Scientist: The target is UPF0125 protein DDZ73_08805, from Pseudomonadota.

Target sequence: MRLLNGPSRCTVSADLLEIEVVYARPEQQVLIQVSVPDGSSVRDAIVRSNILSDEPELDLETLAVGIFARRVTLDYILKTGDRVEIYRPLTMSPVDARRWRAKLKTPQLD

Starting minibinder: PNPYDADERRRIDVDGRTVDVYIPEHNGEYIITGQDARYGILLFALWAKSREDVEDFIDLLQQ

A model of the two together, with the target as the first chain:
């Protein structure tokens, strides 16, 4: 796939959106940056990211998704800079609670 | 500008780490996202069907 001359000073005709797709588990955060055509949906971004190939528990047709903590449908039409968030159901298992606390208590090295 | 424009937001401290938590409600469901306030890293993004579960989760993070 060839992207000709990135948009010049004025990007009027490029019609590509820069999108993040994120999925945060207690033990690991996945963040993938994708470029999609203008008019693309949340579904399109998730497919293009290939995030589902690495997350076998996720099923595209049943995902709970949103944009910056706002729940949307898979048919939501994206804007550049959107972050597509794939939500996990909150469970109050003691194991999950310990995992989240451990993640939050451990400072990042950088 | 902060793209997380939710009516309900909280800042909690988890063992010295400041976490910004956003809890918008939509059609009886809650989205709970948390970010490290210093680095802007998304730490969790969850959904829940009850406010009680949300409050219990936040309490557990601060134990």
């Amino acid at each position: 796939m060839r992207l000709l001359n990135g948009p010049s000073r004025c990007t009027v005709s490029a019609d590509l959106l820069e999108i993040e797709v994120v999925y945060a588990r207690p033990e690991q955060q996945v963040l993938i940056q994708v470029s999609v055509p203008d008019g693309s949906s949340v579904r399109d971004a998730i497919v293009r990211s290939n995030i589902l190939s690495d997350e076998p528990e996720l099923d595209l047709e049943t995902l709970a998704v949103g944009i910056f903590a706002r729940r949307v449908t898979l048919d939501y039409i994206l804007k550049t800079g959107d972050r597509v968030e794939i939500y996990r159901p909150l469970t109050m298992s003691p194991v999950d609670a310990r995992r989240w606390r451990a993640k939050l208590k451990t400072p990042q090295l950088d | 500008p902060n793209p997380y424009d939710a009516d309900e937001r909280r800042r909690i401290d988890v063992d010295g780490r400041t976490v910004d938590v956003y809890i918008p409600e939509h059609n009886g469901e809650y989205i709970i996202t948390g970010q490290d306030a210093r680095y802007g890293i998304l730490l969790f993004a969850l959904w829940a069907k009850s406010r009680e579960d949300v409050e219990d989760f936040i309490d557990l993070l601060q134990q």

All structures, and every verdict on whether binding rises, falls or holds, are computed rather than measured.

The first step changes the binder's T to V at position 33, beside target A69, and W to M at position 47, against target Y87, R88 and P89. Does it hold on any differently?

Colleague: Yes, it is predicted to hold better, and becomes the parent. V33 still meets target A69, while M47 keeps Y87 and the backbone hydrogen bonds to R88 and L90. Valine may suit a nonpolar neighbour better, but neither mutation is tested alone.

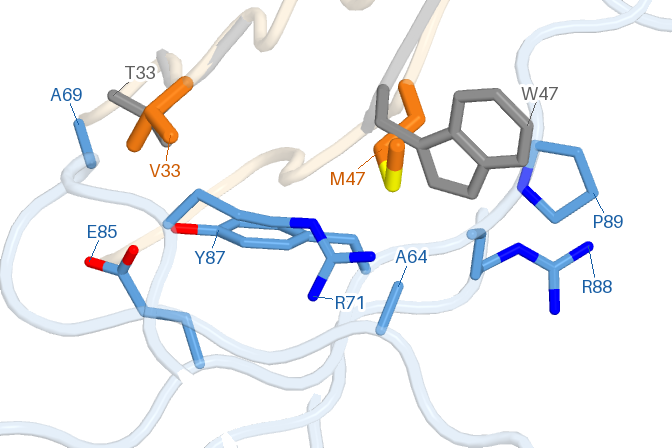
T to V at position 33 and W to M at position 47 near target A69 and Y87, with old side chains gray, new ones orange and target residues blue. Each close-up shows one of several predicted models, with close polar atoms joined by dashes; some don't hold up in repeat predictions, and the text doesn't count them.

Scientist: Assume I to L at position 32 and R to L at position 38, neither in steady contact with the target. Is binding predicted to drop?

Colleague: No, it stays level, and the parent stands. Neither replacement engages the target, which probably explains it.

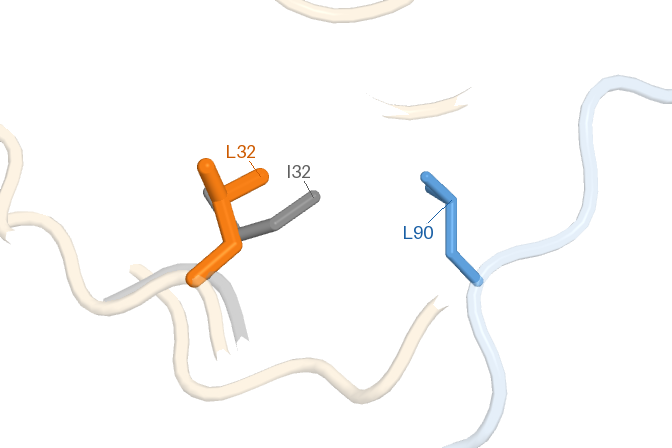
I to L at position 32, with target L90.

Scientist: Binder Y4 touches target F68, A69 and E85 and hydrogen-bonds to R83 and E85. Does Y to A at position 4, with R to D at position 38, make a better binder?

Colleague: No, a worse one, by prediction. A4 only grazes target F68, and D38 makes no lasting contact. Losing the ring and its hydroxyl is the likely cost.

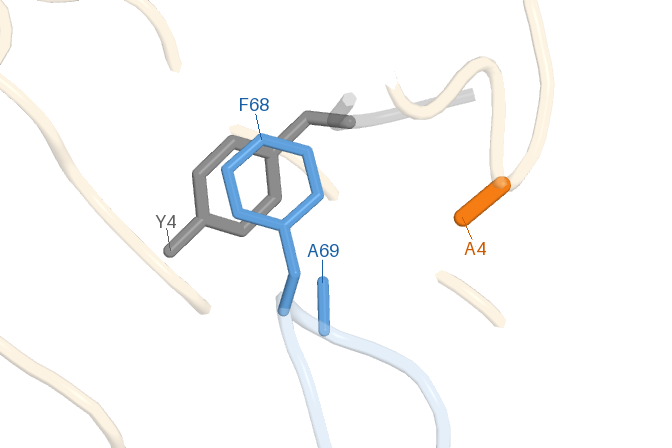
Y to A at position 4 near target F68 and A69, with the old binder overlaid on the new pose.

Scientist: Take L to K at position 42, which contacts target V22 and Q29, and M to R at position 47, against target Y87. Can that out-bind the parent?

Colleague: No, it is expected to fall short. R47 adds target A64 and P89, but K42 leaves V22 and sits beside target R83, where the positive charges probably repel.

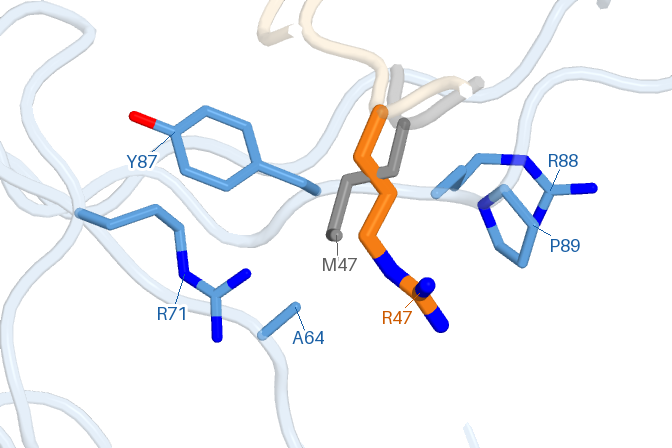
M to R at position 47, with target A64, Y87 and P89.

Scientist: Consider I to Y at position 31, against target R71 and Y87, and L to D at position 60, which contacts target M92, A97 and R101. Better or worse?

Colleague: Neither; predicted binding is similar, so the parent stays. Y31 adds a hydrogen bond to target R71, while D60 retains only A97. Gain and loss may cancel.

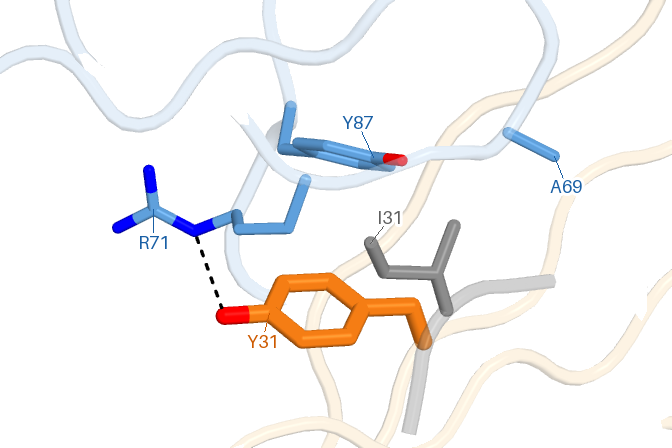
I to Y at position 31, with target A69, R71 and Y87.

Scientist: Binder L46 lies against target R88, L90 and W100, and L61 against W100, R101 and L104. With L to E at position 46 and L to W at position 61, does the hold change?

Colleague: Yes, the modelled hold weakens. E46 forms a salt bridge with target R88 but loses W100, and W61 loses target R101. A charge may be costly in this largely nonpolar patch, though the bulky tryptophan could also matter.

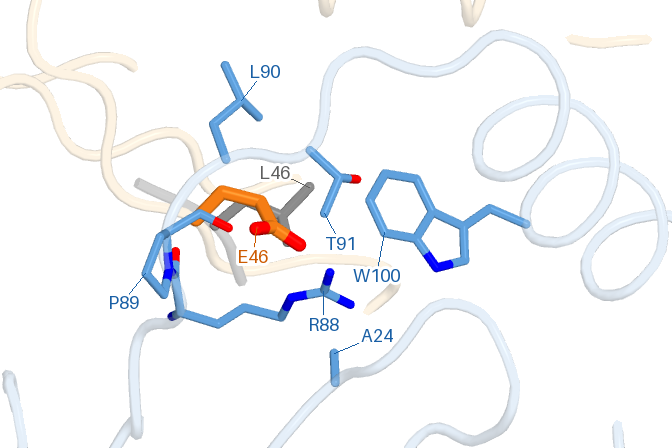
L to E at position 46, with target R88, L90 and W100.

Scientist: Suppose P to S at position 24, beside target A69, and L to P at position 42, by target V22 and Q29. Is binding predicted to fall?

Colleague: No, it is predicted to rise, making this the parent. S24 hydrogen-bonds to target A69's backbone, P42 meets target V22, L31 and R83, and binder D5 and D7 engage target R70. Better anchoring of that target loop may help, but the mutations' effects aren't separated.

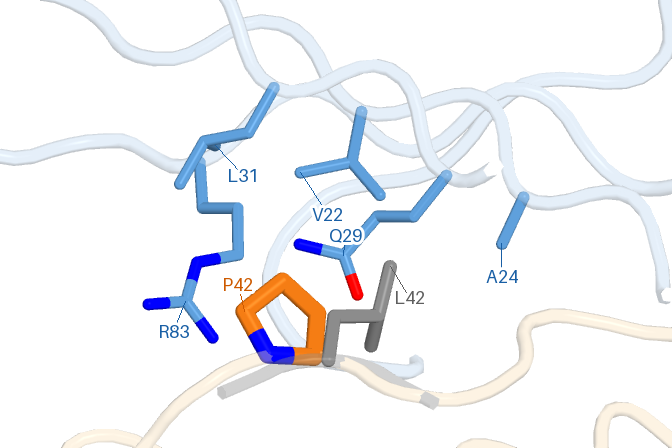
L to P at position 42, with target V22, L31 and R83.

Scientist: Binder F44 rests on target W100 and L104, and Q63's backbone bonds to target R101. Do F to K at position 44 and Q to F at position 63 improve the binder?

Colleague: No, it is predicted to be far worse. The pose shifts, K44 bonds instead to target P26's backbone, and F63 has no stable partner. Binder V14 and R17 also lose contacts with target L104. Putting a charge into a hydrophobic cluster is the likeliest cause.

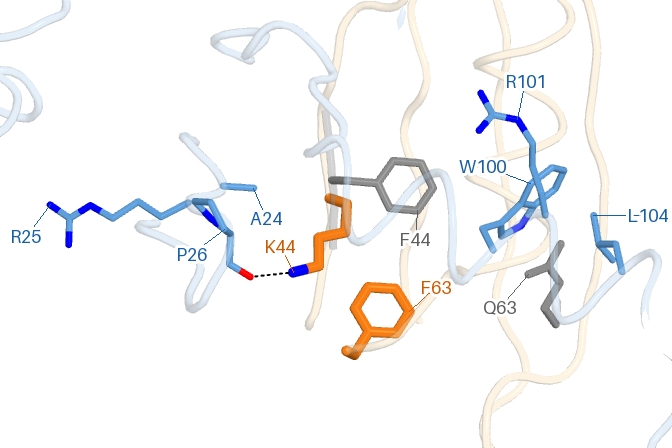
F to K at position 44 and Q to F at position 63, with target P26, W100, R101 and L104.

Scientist: Try Y to E at position 4, which contacts target F68, A69, R83 and E85, and D to E at position 56, which skims target M92. Can that beat the parent?

Colleague: No, its computed binding falls short. E56 settles against target M92, but E4 has no steady contact. As with alanine, the missing tyrosine seems responsible.

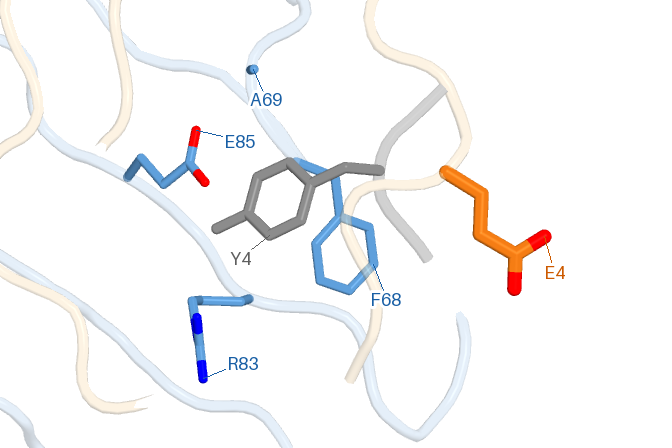
Y to E at position 4, with target F68, A69, R83 and E85.

Scientist: Binder D15 pairs with target R101 and touches K105. Would D to N at position 15, with L to V at position 46 by target R88, L90 and W100, bind better or worse?

Colleague: About the same in the prediction, so neither is kept. N15 trades the salt bridge for a hydrogen bond to target K105's backbone. V46 keeps leucine's partners, suggesting a smaller hydrophobe suffices.

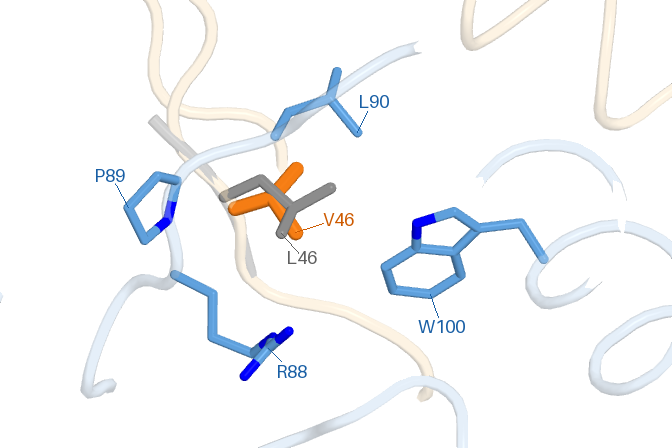
L to V at position 46, with target R88, L90 and W100.

Scientist: Binder D5's backbone bonds to target R70, and Q35 bonds to target R83. If we swap D to Q at position 5 and Q to E at position 35, is the hold different?

Colleague: Not really; it is predicted to match the parent, which stays. E35 forms a salt bridge with target R83, while Q5 merely brushes F68 and R70, perhaps an even trade.

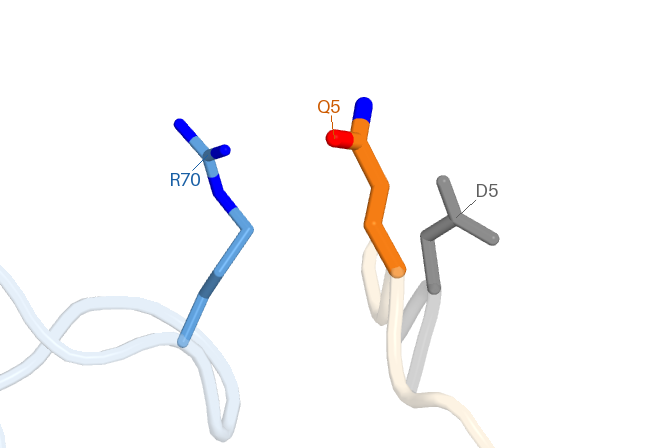
D to Q at position 5, with target R70.

Scientist: Assume D to K at position 5, by target R70, and L to V at position 60, against target M92 and A97. Does predicted binding drop?

Colleague: No, it stays level, leaving the parent in place. K5 keeps the bond to target R70, presumably because it uses the backbone. V60 loses target M92 at little apparent cost.

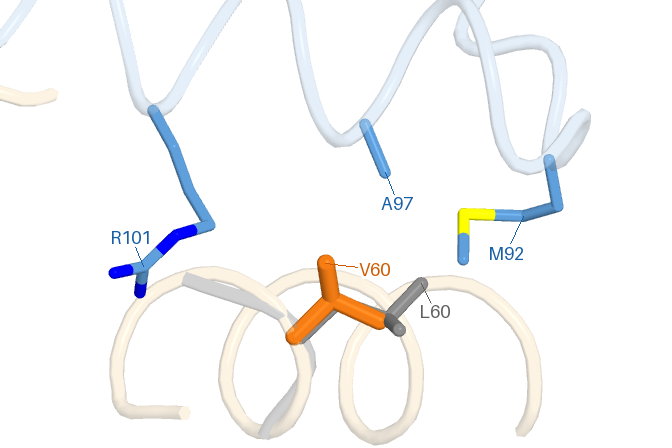
L to V at position 60, with target M92, A97 and R101.

Scientist: What about M to I at position 47, against target R71 and Y87, and Q to F at position 63, bonded to target R101? A better binder?

Colleague: No, it is predicted to be no different, and isn't adopted. Both keep their backbone bonds, and I47 still touches target Y87. Tolerance of F63 here points to K44 as the earlier problem.

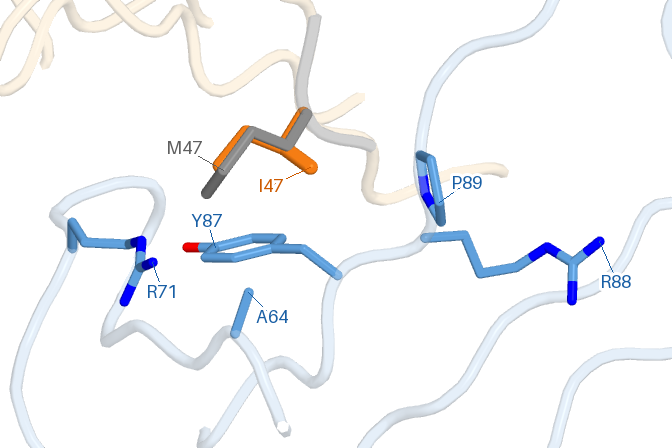
M to I at position 47, with target R71, Y87 and R88.

Scientist: Take P to L at position 42, against target V22, L31 and R83, and F to L at position 44, on target W100 and L104. Can that out-bind the parent?

Colleague: Yes, it is predicted to, and becomes the parent. The restored L42 makes only glancing contacts, while L44 keeps target W100 and L104. Binder V14 and D15 gain interactions with target K105, and R17 with K103. The smaller L44 may let that helix settle closer, though this step doesn't isolate it.

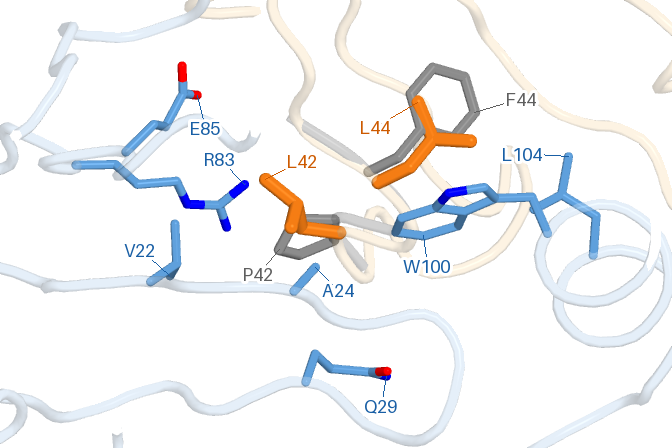
P to L at position 42 and F to L at position 44, with target V22, R83, W100 and L104.

Scientist: Would H to D at position 26, against target R71, and I to L at position 41, grazing target Q29 and Q108, bind better or worse?

Colleague: Neither, by prediction, so the parent remains. D26 still meets target R71, and L41 brushes Q29. Binder E29 gains a salt bridge to target R71; the contacts don't explain why that brings no benefit.

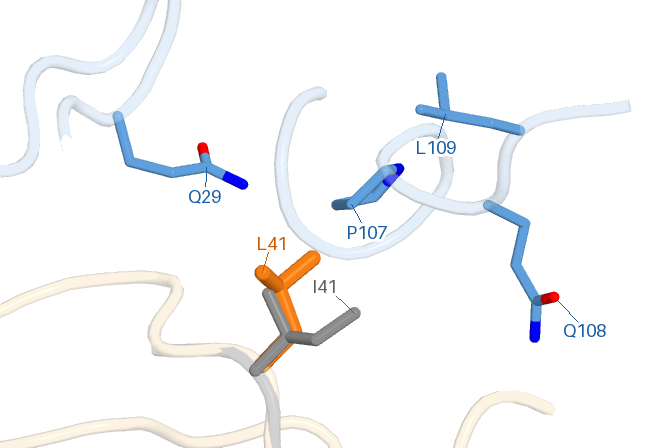
I to L at position 41, with target Q29 and Q108.

Scientist: If we swap L to Y at position 46, among target R88, L90 and W100, and D to M at position 56, just reaching target M92, does the hold change?

Colleague: Yes, it is predicted to loosen. Y46 keeps those partners and adds a hydrogen bond to target W100, and M56 meets M92. However, binder V14, R17 and V19 lose contacts along target K103 to K105, so the larger ring may displace that helix.

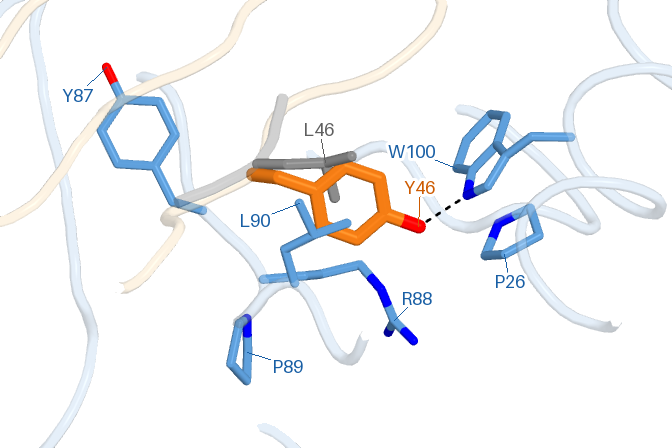
L to Y at position 46, with target R88, L90 and W100.

Scientist: Which design ranks best overall?

Colleague: The one carrying S24, V33, L44 and M47, predicted to bind far better than the start, with a confidently modelled interface.

Final sequence: PNPYDADERRRIDVDGRTVDVYISEHNGEYIIVGQDARYGILLLALMAKSREDVEDFIDLLQQ

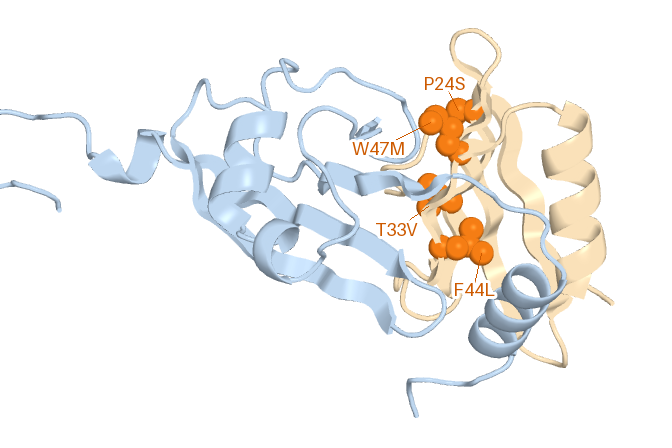
The final complex, with the target pale blue, the binder pale orange and side chains that differ from the start as orange spheres.

Scientist: What does this target want from a binder?

Colleague: The predictions favor a strand whose positions 45 and 47 pair with the backbone of target R88 and L90. They favor moderate hydrophobes facing target L90, W100 and L104: leucine at 44 and leucine or valine at 46, supported by binder F57 and L61. Around target A69, they favor tyrosine at 4, which also bonds to target R83 and E85, along with a small hydrogen-bonding residue at 24 and valine at 33. Binder positions 5, 60 and 63 appear tolerant.

Since the mutations come in pairs, these preferences are inferences. They argue against removing Y4, placing a positive charge at 42 beside target R83, putting charges at 44 or 46, or crowding 46 with a large ring.